# A two-helix minibinder against a predicted HD-superfamily hydrolase

The target is a predicted HD-superfamily hydrolase, possibly one domain of a larger protein.

Target sequence: MTNKERFIELLRSTKREGIEKLIDFLEKTDFFTAPASTRFHMSCEGGLLQHSLNVYDCLAGLGTTTGDVQEFQAAGMRLDSIPQESIIIVALLHDLCKVNFYATEMRWRKDANQKWEQYPVYTVNDRNPYGHGEKSVMMASEFIHLTMEERYAIRWHMGMSEANIIQTYCQAAEKYPLVLFTHMADQMATSYLETNTGNKKPEDVYLGTEPAAQDPEEFAEAEPI

The site is mostly helical. Its hydrophobic residues include L62, F72, L180, F181, M184, M188, Y192 and L193, with the acidic D57, D68, E71 and E174 among them.

The binder is 63 residues long, with two helices joined by a loop.

Starting sequence: ERRLNPEPLPKVLEKIGQRLSLLAEYARKNGRGGDKLMAFLARIFRRVVRVFDRIIRRRRERR

A model of the two together, with the target as the first chain:
């Protein structure tokens, strides 16, 4: 089973009205071929798809139990049992905002023989700005119903990536613990399950000797993790 | 080798633990939490290692 087949099979298993229209939309975009980032993790063809499945594997593994619910409620916080379909929806669609979000550019560098050559890199080119988690919620909502808990988990999946929103993230995680688990699963996937090779071929990895490329789009547009 | 850039497991666990500590700190500042919340967060944290082991084992078997 390919990653694409697994992704589609999982989405269909949710039985959400509109799921086939969402799948058709994804097939008409770059979702199944796009990278997950420009330089950090899964910066390769199909990286976004693999990252989405990694987050699902982590989130499904974290899950919730009756014991978790009882302990959380005893602490004065609400934790409902998290439906399997919510785990699928949140994990597989949290980075939907990265559809048609990246482009490939050619840049110059010197090879081992001190000669200039071009090489491909991924860059951010967000032609439909609306945010990151917010954009993923908006895009999914055009095709399927999202519960309020699912909306919160997708919206806040980056967690504390923005310094001025830490308190608001904590409020969201307290309200819907799926927010906490989704952010944890994203961090688990990116930090331990994924490589950070960039767009470089194995033979083109230069340790500290390659000139830094300046890409104004990287400074002007935040890259979701 | 087979890993190009993943961080060592202890460092990964440290980063995950920091996120849980921030939630605990927030809860305390707002008059909530305490020993029961800390016990829950500790259980979820210990689950992280088992999840990694399960995923790696399953991927090895899919080949």
């Amino acid at each position: 089973m390919t990653n694409k087949e697994r992704f589609i099979e999982l989405l269909r298993s949710t039985k959400r009205e509109g799921i086939e229209k969402l799948i058709d939309f994804l097939e008409k975009t770059d979702f199944f071929t796009a990278p997950a980032s420009t330089r950090f993790h899964m910066s390769c063809e199909g990286g976004l798809l693999q990252h989405s499945l990694n987050v699902y594997d982590c989130l499904a593994g974290l899950g919730t139990t009756t014991g978790d619910v009882q302990e959380f409620q005893a602490a004065g916080m609400r934790l409902d049992s998290i439906p399997q379909e919510s785990i699928i929806i949140v994990a597989l669609l949290h980075d939907l905002c990265k559809v048609n979000f990246y482009a490939t550019e050619m840049r110059w560098r010197k090879d081992a023989n001190q000669k200039w050559e071009q090489y491909p890199v991924y860059t951010v080119n967000d032609r439909n700005p609306y945010g990151h988690g917010e954009k993923s919620v908006m895009m999914a909502s055009e095709f399927i119903h999202l519960t309020m808990e699912e909306r919160y988990a997708i919206r806040w999946h980056m967690g504390m990536s923005e310094a001025n929103i830490i308190q608001t993230y904590c409020q969201a995680a307290e309200k819907y613990p799926l927010v906490l688990f989704t952010h944890m699963a994203d961090q688990m996937a990116t930090s331990y399950l994924e490589t950070n090779t960039g767009n470089k071929k194995p033979e083109d990895v230069y340790l500290g000797t390659e000139p830094a490329a300046q890409d104004p789009e990287e400074f002007a547009e935040a890259e979701p993790i | 080798e087979r890993r190009l850039n993943p961080e060592p497991l202890p460092k990964v666990l440290e980063k995950i633990g920091q996120r849980l500590s921030l939630l605990a700190e927030y809860a305390r500042k707002n008059g909530r939490g305490g020993d029961k919340l800390m016990a829950f967060l500790a259980r979820i944290f210990r689950r992280v290692v088992r999840v990694f082991d399960r995923i790696i084992r399953r991927r090895r078997e899919r080949r």

All structures and outcomes here are computed, and none has been checked by experiment. Substitutions always refer to the binder, and target residues are marked as such.

## L37I + V48E + R59L

On the second helix, L37 rests against target A75 and V48 against target M188, while R59 hydrogen-bonds to target N54 and forms a salt bridge with D57. The candidate scores far below the starting design.

No reliable pose emerges. A carboxylate facing methionine and the loss of a charge pair are both plausible costs.

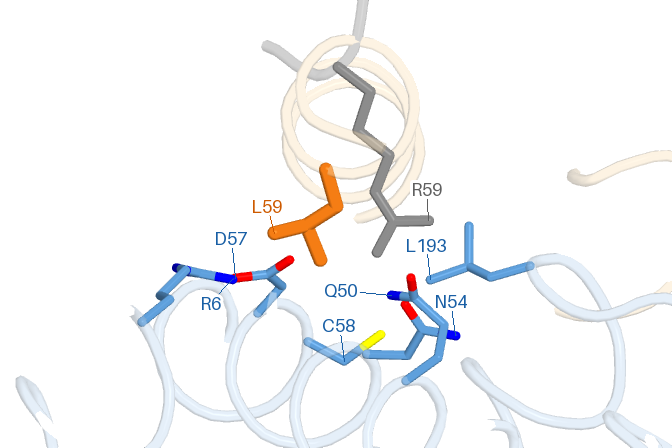
R59L near target N54 and D57, with the variant laid onto the earlier pose; old side chains are gray, new ones orange and target residues blue. In every panel, a dashed line is a polar contact in that particular model; the discussion ignores those that don't recur across predictions.

## R19N + V51T + F52L

R19, on the first helix, touches target M160 and H183. V51 lies against target C58, G61, L62 and M188, and F52 against target M188, Y192 and L193. The calculation finds little difference, so the starting design stays.

In a shifted pose, N19 hydrogen-bonds to target H183 and Q187, and T51 gives up target L62 while bonding to the backbone of G61. L52 keeps the phenylalanine's partners. Gains and losses may cancel.

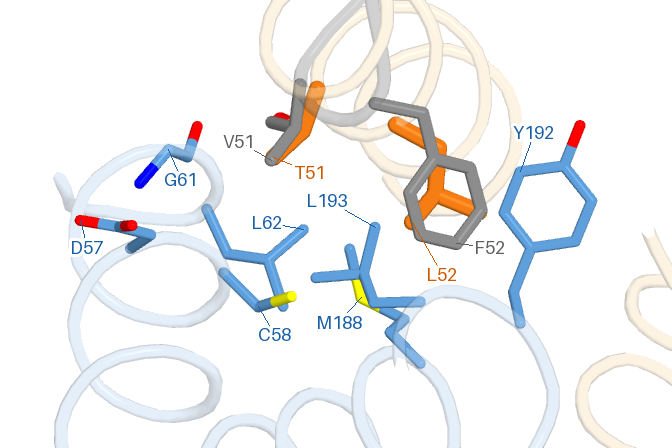
V51T and F52L beside target C58, G61, M188 and Y192.

## L9Y + Y26S + R32Y

L9 touches target Y192, Y26 covers target Q167, C170 and Q171, and the loop residue R32 pairs with target E174. The calculation strongly disfavors this candidate.

Its placement is too uncertain to read contacts from. Serine probably cannot cover the tyrosine's patch, and Y32 has no positive charge to offer the glutamate.

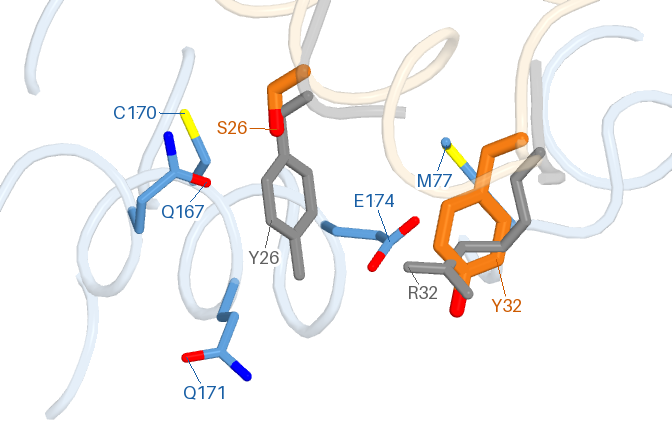
R32Y and Y26S near target Q167, C170, Q171 and E174, with the variant laid onto the earlier pose.

## L13F + K36A + R43K

L13 has no stable target contact, K36 touches target A74, and R43 forms salt bridges with target D68 and E71. Predicted binding is weaker.

The pose moves, yet K43 keeps the salt bridges, A36 adds target A75, and F13 stays off the target. These contacts do not explain the decline.

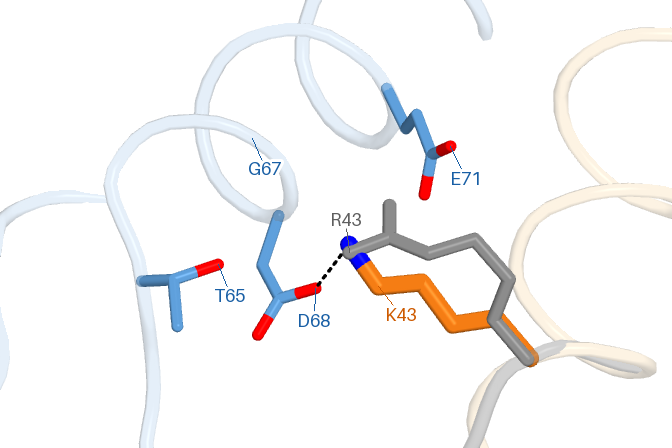
R43K beside target D68 and E71.

## V48I + V51I + I56V

V48 and V51 both meet target M188, V51 also reaches target C58, G61 and L62, and I56 touches target Y192. The modelled interface deteriorates sharply.

I48 keeps its partner, but I51 loses target C58 and V56 loses steady contact. As the pose shifts, binder I44 leaves target F181. The extra methyl groups may hold the helix away from a closely fitting surface.

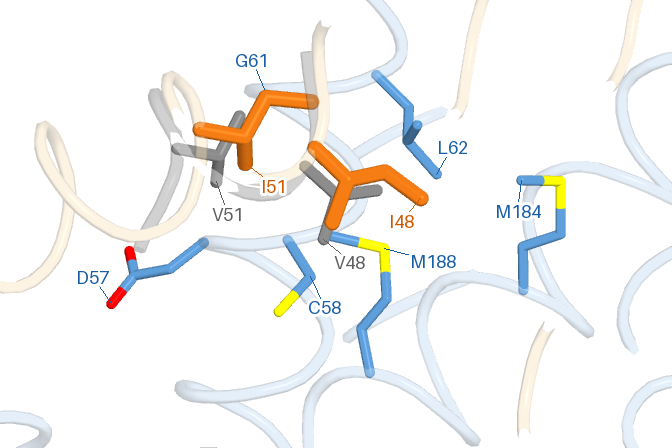
V51I and V48I near target C58, G61, L62 and M188.

## R19T + I44Q + F52L

R19 lies on target M160 and H183, I44 on target F181 and M184, and F52 on target M188, Y192 and L193. This candidate is a better predicted binder and becomes the best design so far.

T19 adds target Y169 and a hydrogen bond to H183. Q44 only grazes its partners, and L52 retains its own. The pose shifts, bringing binder L4, N5 and P8 to target Y192. A short polar residue at 19 may let the first helix settle better, though no substitution is isolated.

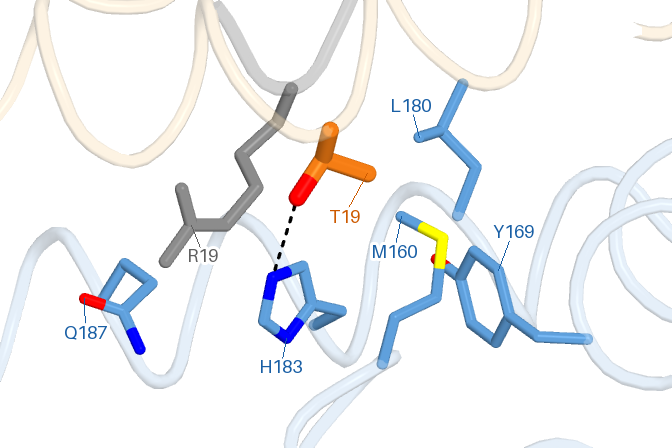
R19T among target M160, Y169, H183 and Q187.

## N5R + V48M + R54K

N5 makes a backbone hydrogen bond to target Y192 and touches Y206. V48 sits on target M188, and R54 brushes target G61 and T65. The result scores well below the best design so far.

R5 and K54 find no steady partners. M48 extends to target M184, but the pose shifts, and binder P8 and V12 lose contacts. Every replacement of V48 has come in a much poorer candidate, suggesting a tight space, although other substitutions always accompany it.

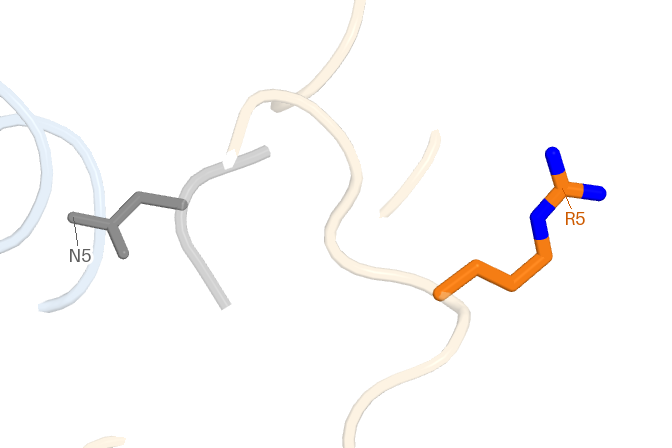
N5R, with the old binder laid onto the new pose and no target residue near enough to draw.

## R2L + P8H + I16F

R2 has no regular partner, P8 lies against target Y192 and T195, and I16 touches target M184. Much weaker binding is predicted.

L2 remains free, H8 only skims target Y192, and F16 still meets target M184. The hydrogen bonds from binder N5 and T19 disappear, as does V12's contact with target M188. The bulky ring at 16 may prop the first helix away.

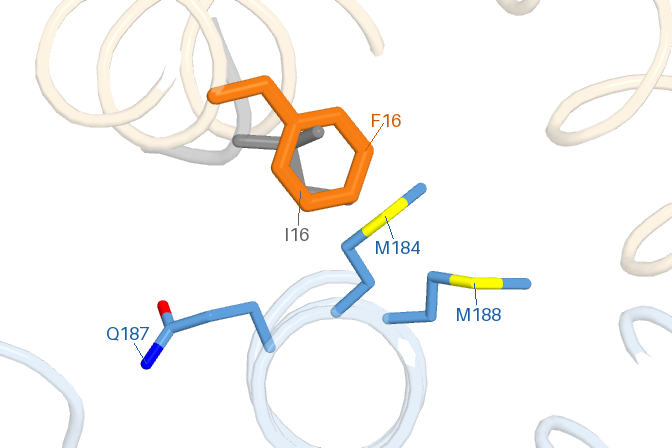
I16F next to target M184, Q187 and M188.

## E7H + R47Q + V51I

E7 makes no lasting contact. R47 hydrogen-bonds to the backbone of target L62 and touches T65 and F181, while V51 occupies the patch around target C58 and G61. The calculation disfavors the combination.

H7 stays free, Q47 holds only a hydrogen bond to target T65, and I51 again loses target C58. Likely costs are crowding at 51 and the removal of positive charge near target D68.

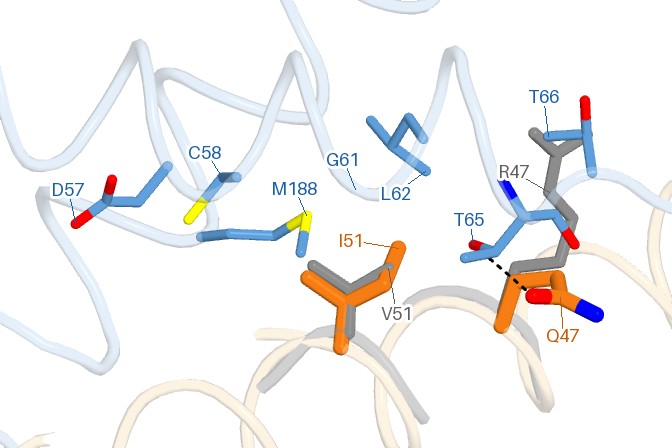
V51I and R47Q near target C58, G61, L62 and T65.

## N5D + P8K + R47K

N5 and P8 both engage target Y192, with N5 also touching target Y206 and P8 target T195. R47 bonds to the backbone of target L62. The modelled interface improves, and all three substitutions are carried forward.

D5 preserves the backbone hydrogen bond, and K8 adds bonds to target T195 and the backbone of Y192. K47 keeps the bond to target L62 and gains a salt bridge with D68. These added polar contacts probably outweigh binder L9's departure from target Y192.

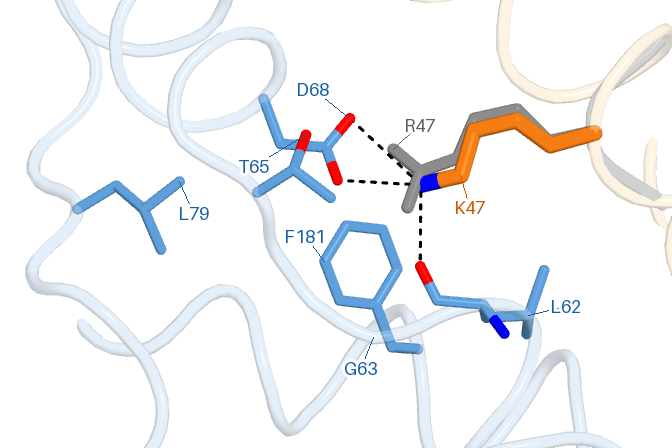
R47K beside target L62, G63 and D68.

## L22M + K47M + L52F

L22 touches target M160 and I166, K47 links target D68 and the L62 backbone, and L52 lies on target M188, Y192 and L193. The candidate is a poorer predicted binder.

M22 and F52 keep the same partners. M47 lies against target L62, D68 and F72, but can make neither the salt bridge nor the backbone bond. As with glutamine here, the missing charge is a likely cause.

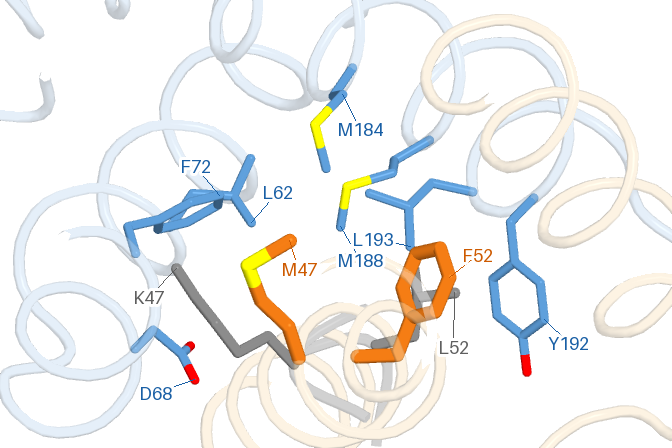
K47M and L52F near target L62, D68, F72, M188 and Y192.

## L52E + I55K + R59Y

L52 covers target M188, Y192 and L193, I55 meets target D57, C58 and L193, and R59 binds target N54 and D57. This variant falls far below the best design so far in the calculation.

The model cannot place it with confidence. Charges at 52 and 55 would be costly to bury against hydrophobic side chains, and the salt bridge from 59 is again removed.

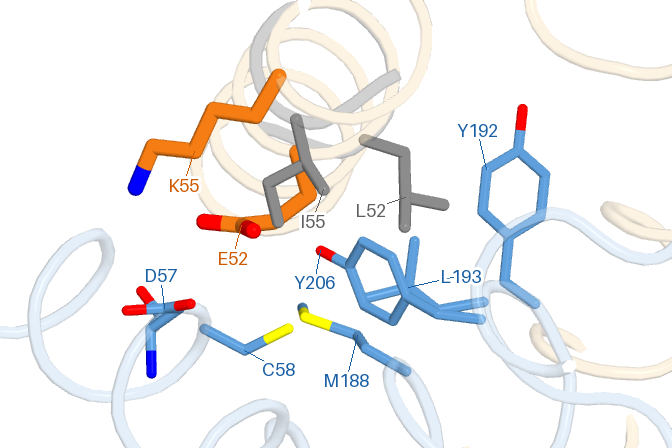
L52E and I55K near target C58, M188, Y192 and L193.

## I16V + A27F + K36A

I16 touches target M184, A27 has no steady partner, and K36 rests on target A74 and A75. The candidate is predicted to bind more tightly and takes over as the best design so far.

V16 adds target Q187, F27 reaches target E174, and A36 keeps the lysine's partners. Binder T19 and the K15 backbone now hydrogen-bond to target Q187, and Y26 to target E174. A smaller residue at 16 may allow a closer approach, consistent with the phenylalanine result. K36A also appeared in a disfavored candidate, so its own effect is unclear.

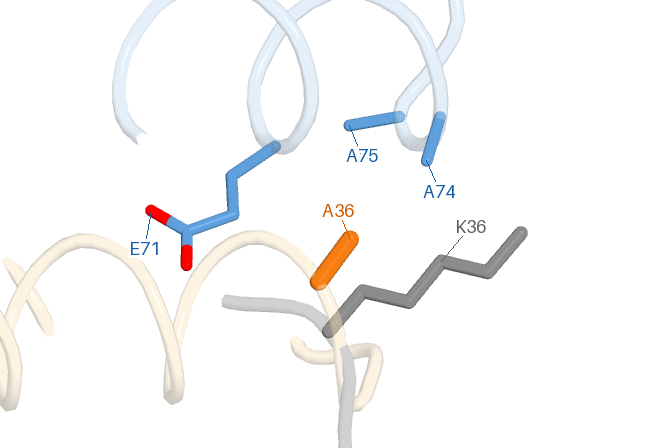
K36A beside target E71, A74 and A75.

## N30Q + F40L + L41A

N30 grazes target Q167, F40 spans target D68, E71, F72, L180 and F181, and L41 has no stable target contact. Predicted binding is about the same, and the substitutions are not kept.

L40 retains only target F72, while Q30 and A41 hold no steady contacts. New packing by binder K15 on target Q187 and S191, and by F27 on target M77, may compensate.

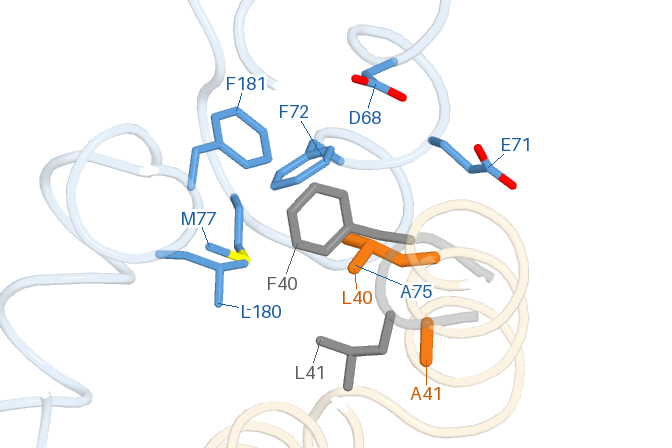
F40L and L41A near target F72, L180 and F181.

## L22I + Y26R + Q44K

L22 touches target M160 and I166. Y26 covers target Q167, C170 and Q171 and hydrogen-bonds to E174, while Q44 bonds to target D68 and touches M184. The candidate scores below the best design so far.

I22 loses target I166, and R26 loses target Q171 and E174. K44 gains a salt bridge with target D68 and bonds to the L62 and G63 backbone, apparently too little to offset the first helix's losses.

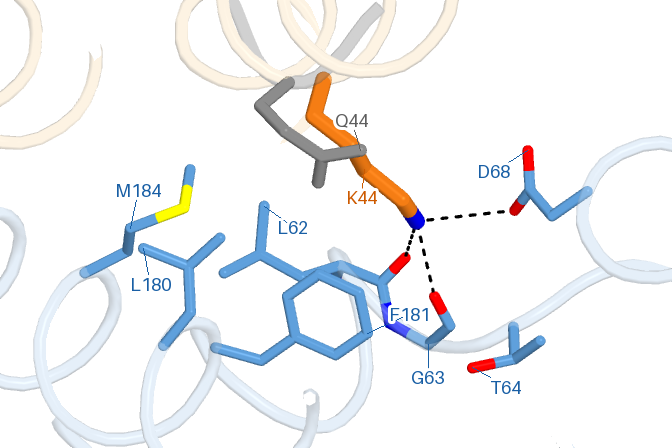
Q44K beside target L62, G63, D68 and F181.

## R3K + Q18M + R57N

Binder R3, Q18 and R57 all lack steady target contacts. The modelled interface is essentially unchanged in quality, and the best design so far stands.

The replacements also stay off the target, which likely explains the indifference despite small contact changes elsewhere.

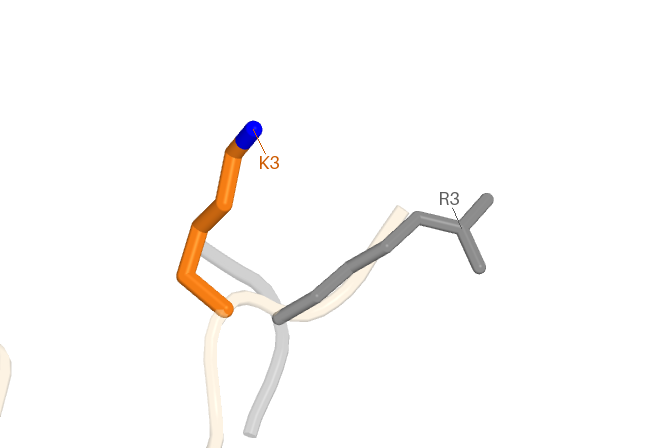
R3K, with no target residue close enough to draw.

## The final design

The best design overall carries N5D + P8K + I16V + R19T + A27F + K36A + I44Q + R47K + F52L. It scores far above the start, with a confidently predicted interface.

Final sequence: ERRLDPEKLPKVLEKVGQTLSLLAEYFRKNGRGGDALMAFLARQFRKVVRVLDRIIRRRRERR

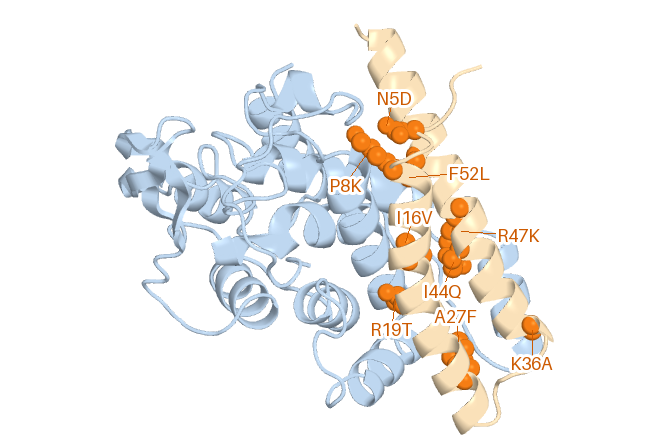
The final complex, with the target pale blue, the binder pale orange and side chains that differ from the start as orange spheres.

## What this target wants from a binder

Because substitutions come in groups, preferences at single positions are inferences. The predictions favor compact hydrophobic residues over target C58, M184, M188, Y192 and L193: valine at binder 12, 16, 48 and 51, leucine at 52 and isoleucine at 55 and 56.

They favor positive charges facing the target's acids, with binder R32 at E174, R43 at D68 and E71, K47 at D68 and R59 at D57. Along the first helix and the segment before it, they favor hydrogen bonds from binder D5 and K8 around target Y192 and T195, from a short polar residue at 19 to target H183 or Q187, and from Y26, whose ring also covers target Q167 to Q171. Binder F40 has broad contacts, yet leucine is tolerated there in one combination.

The calculations argue against extra bulk at binder 16, 48 and 51, charge at 48, 52 and 55, a neutral residue at 47, and giving up Y26 or R59.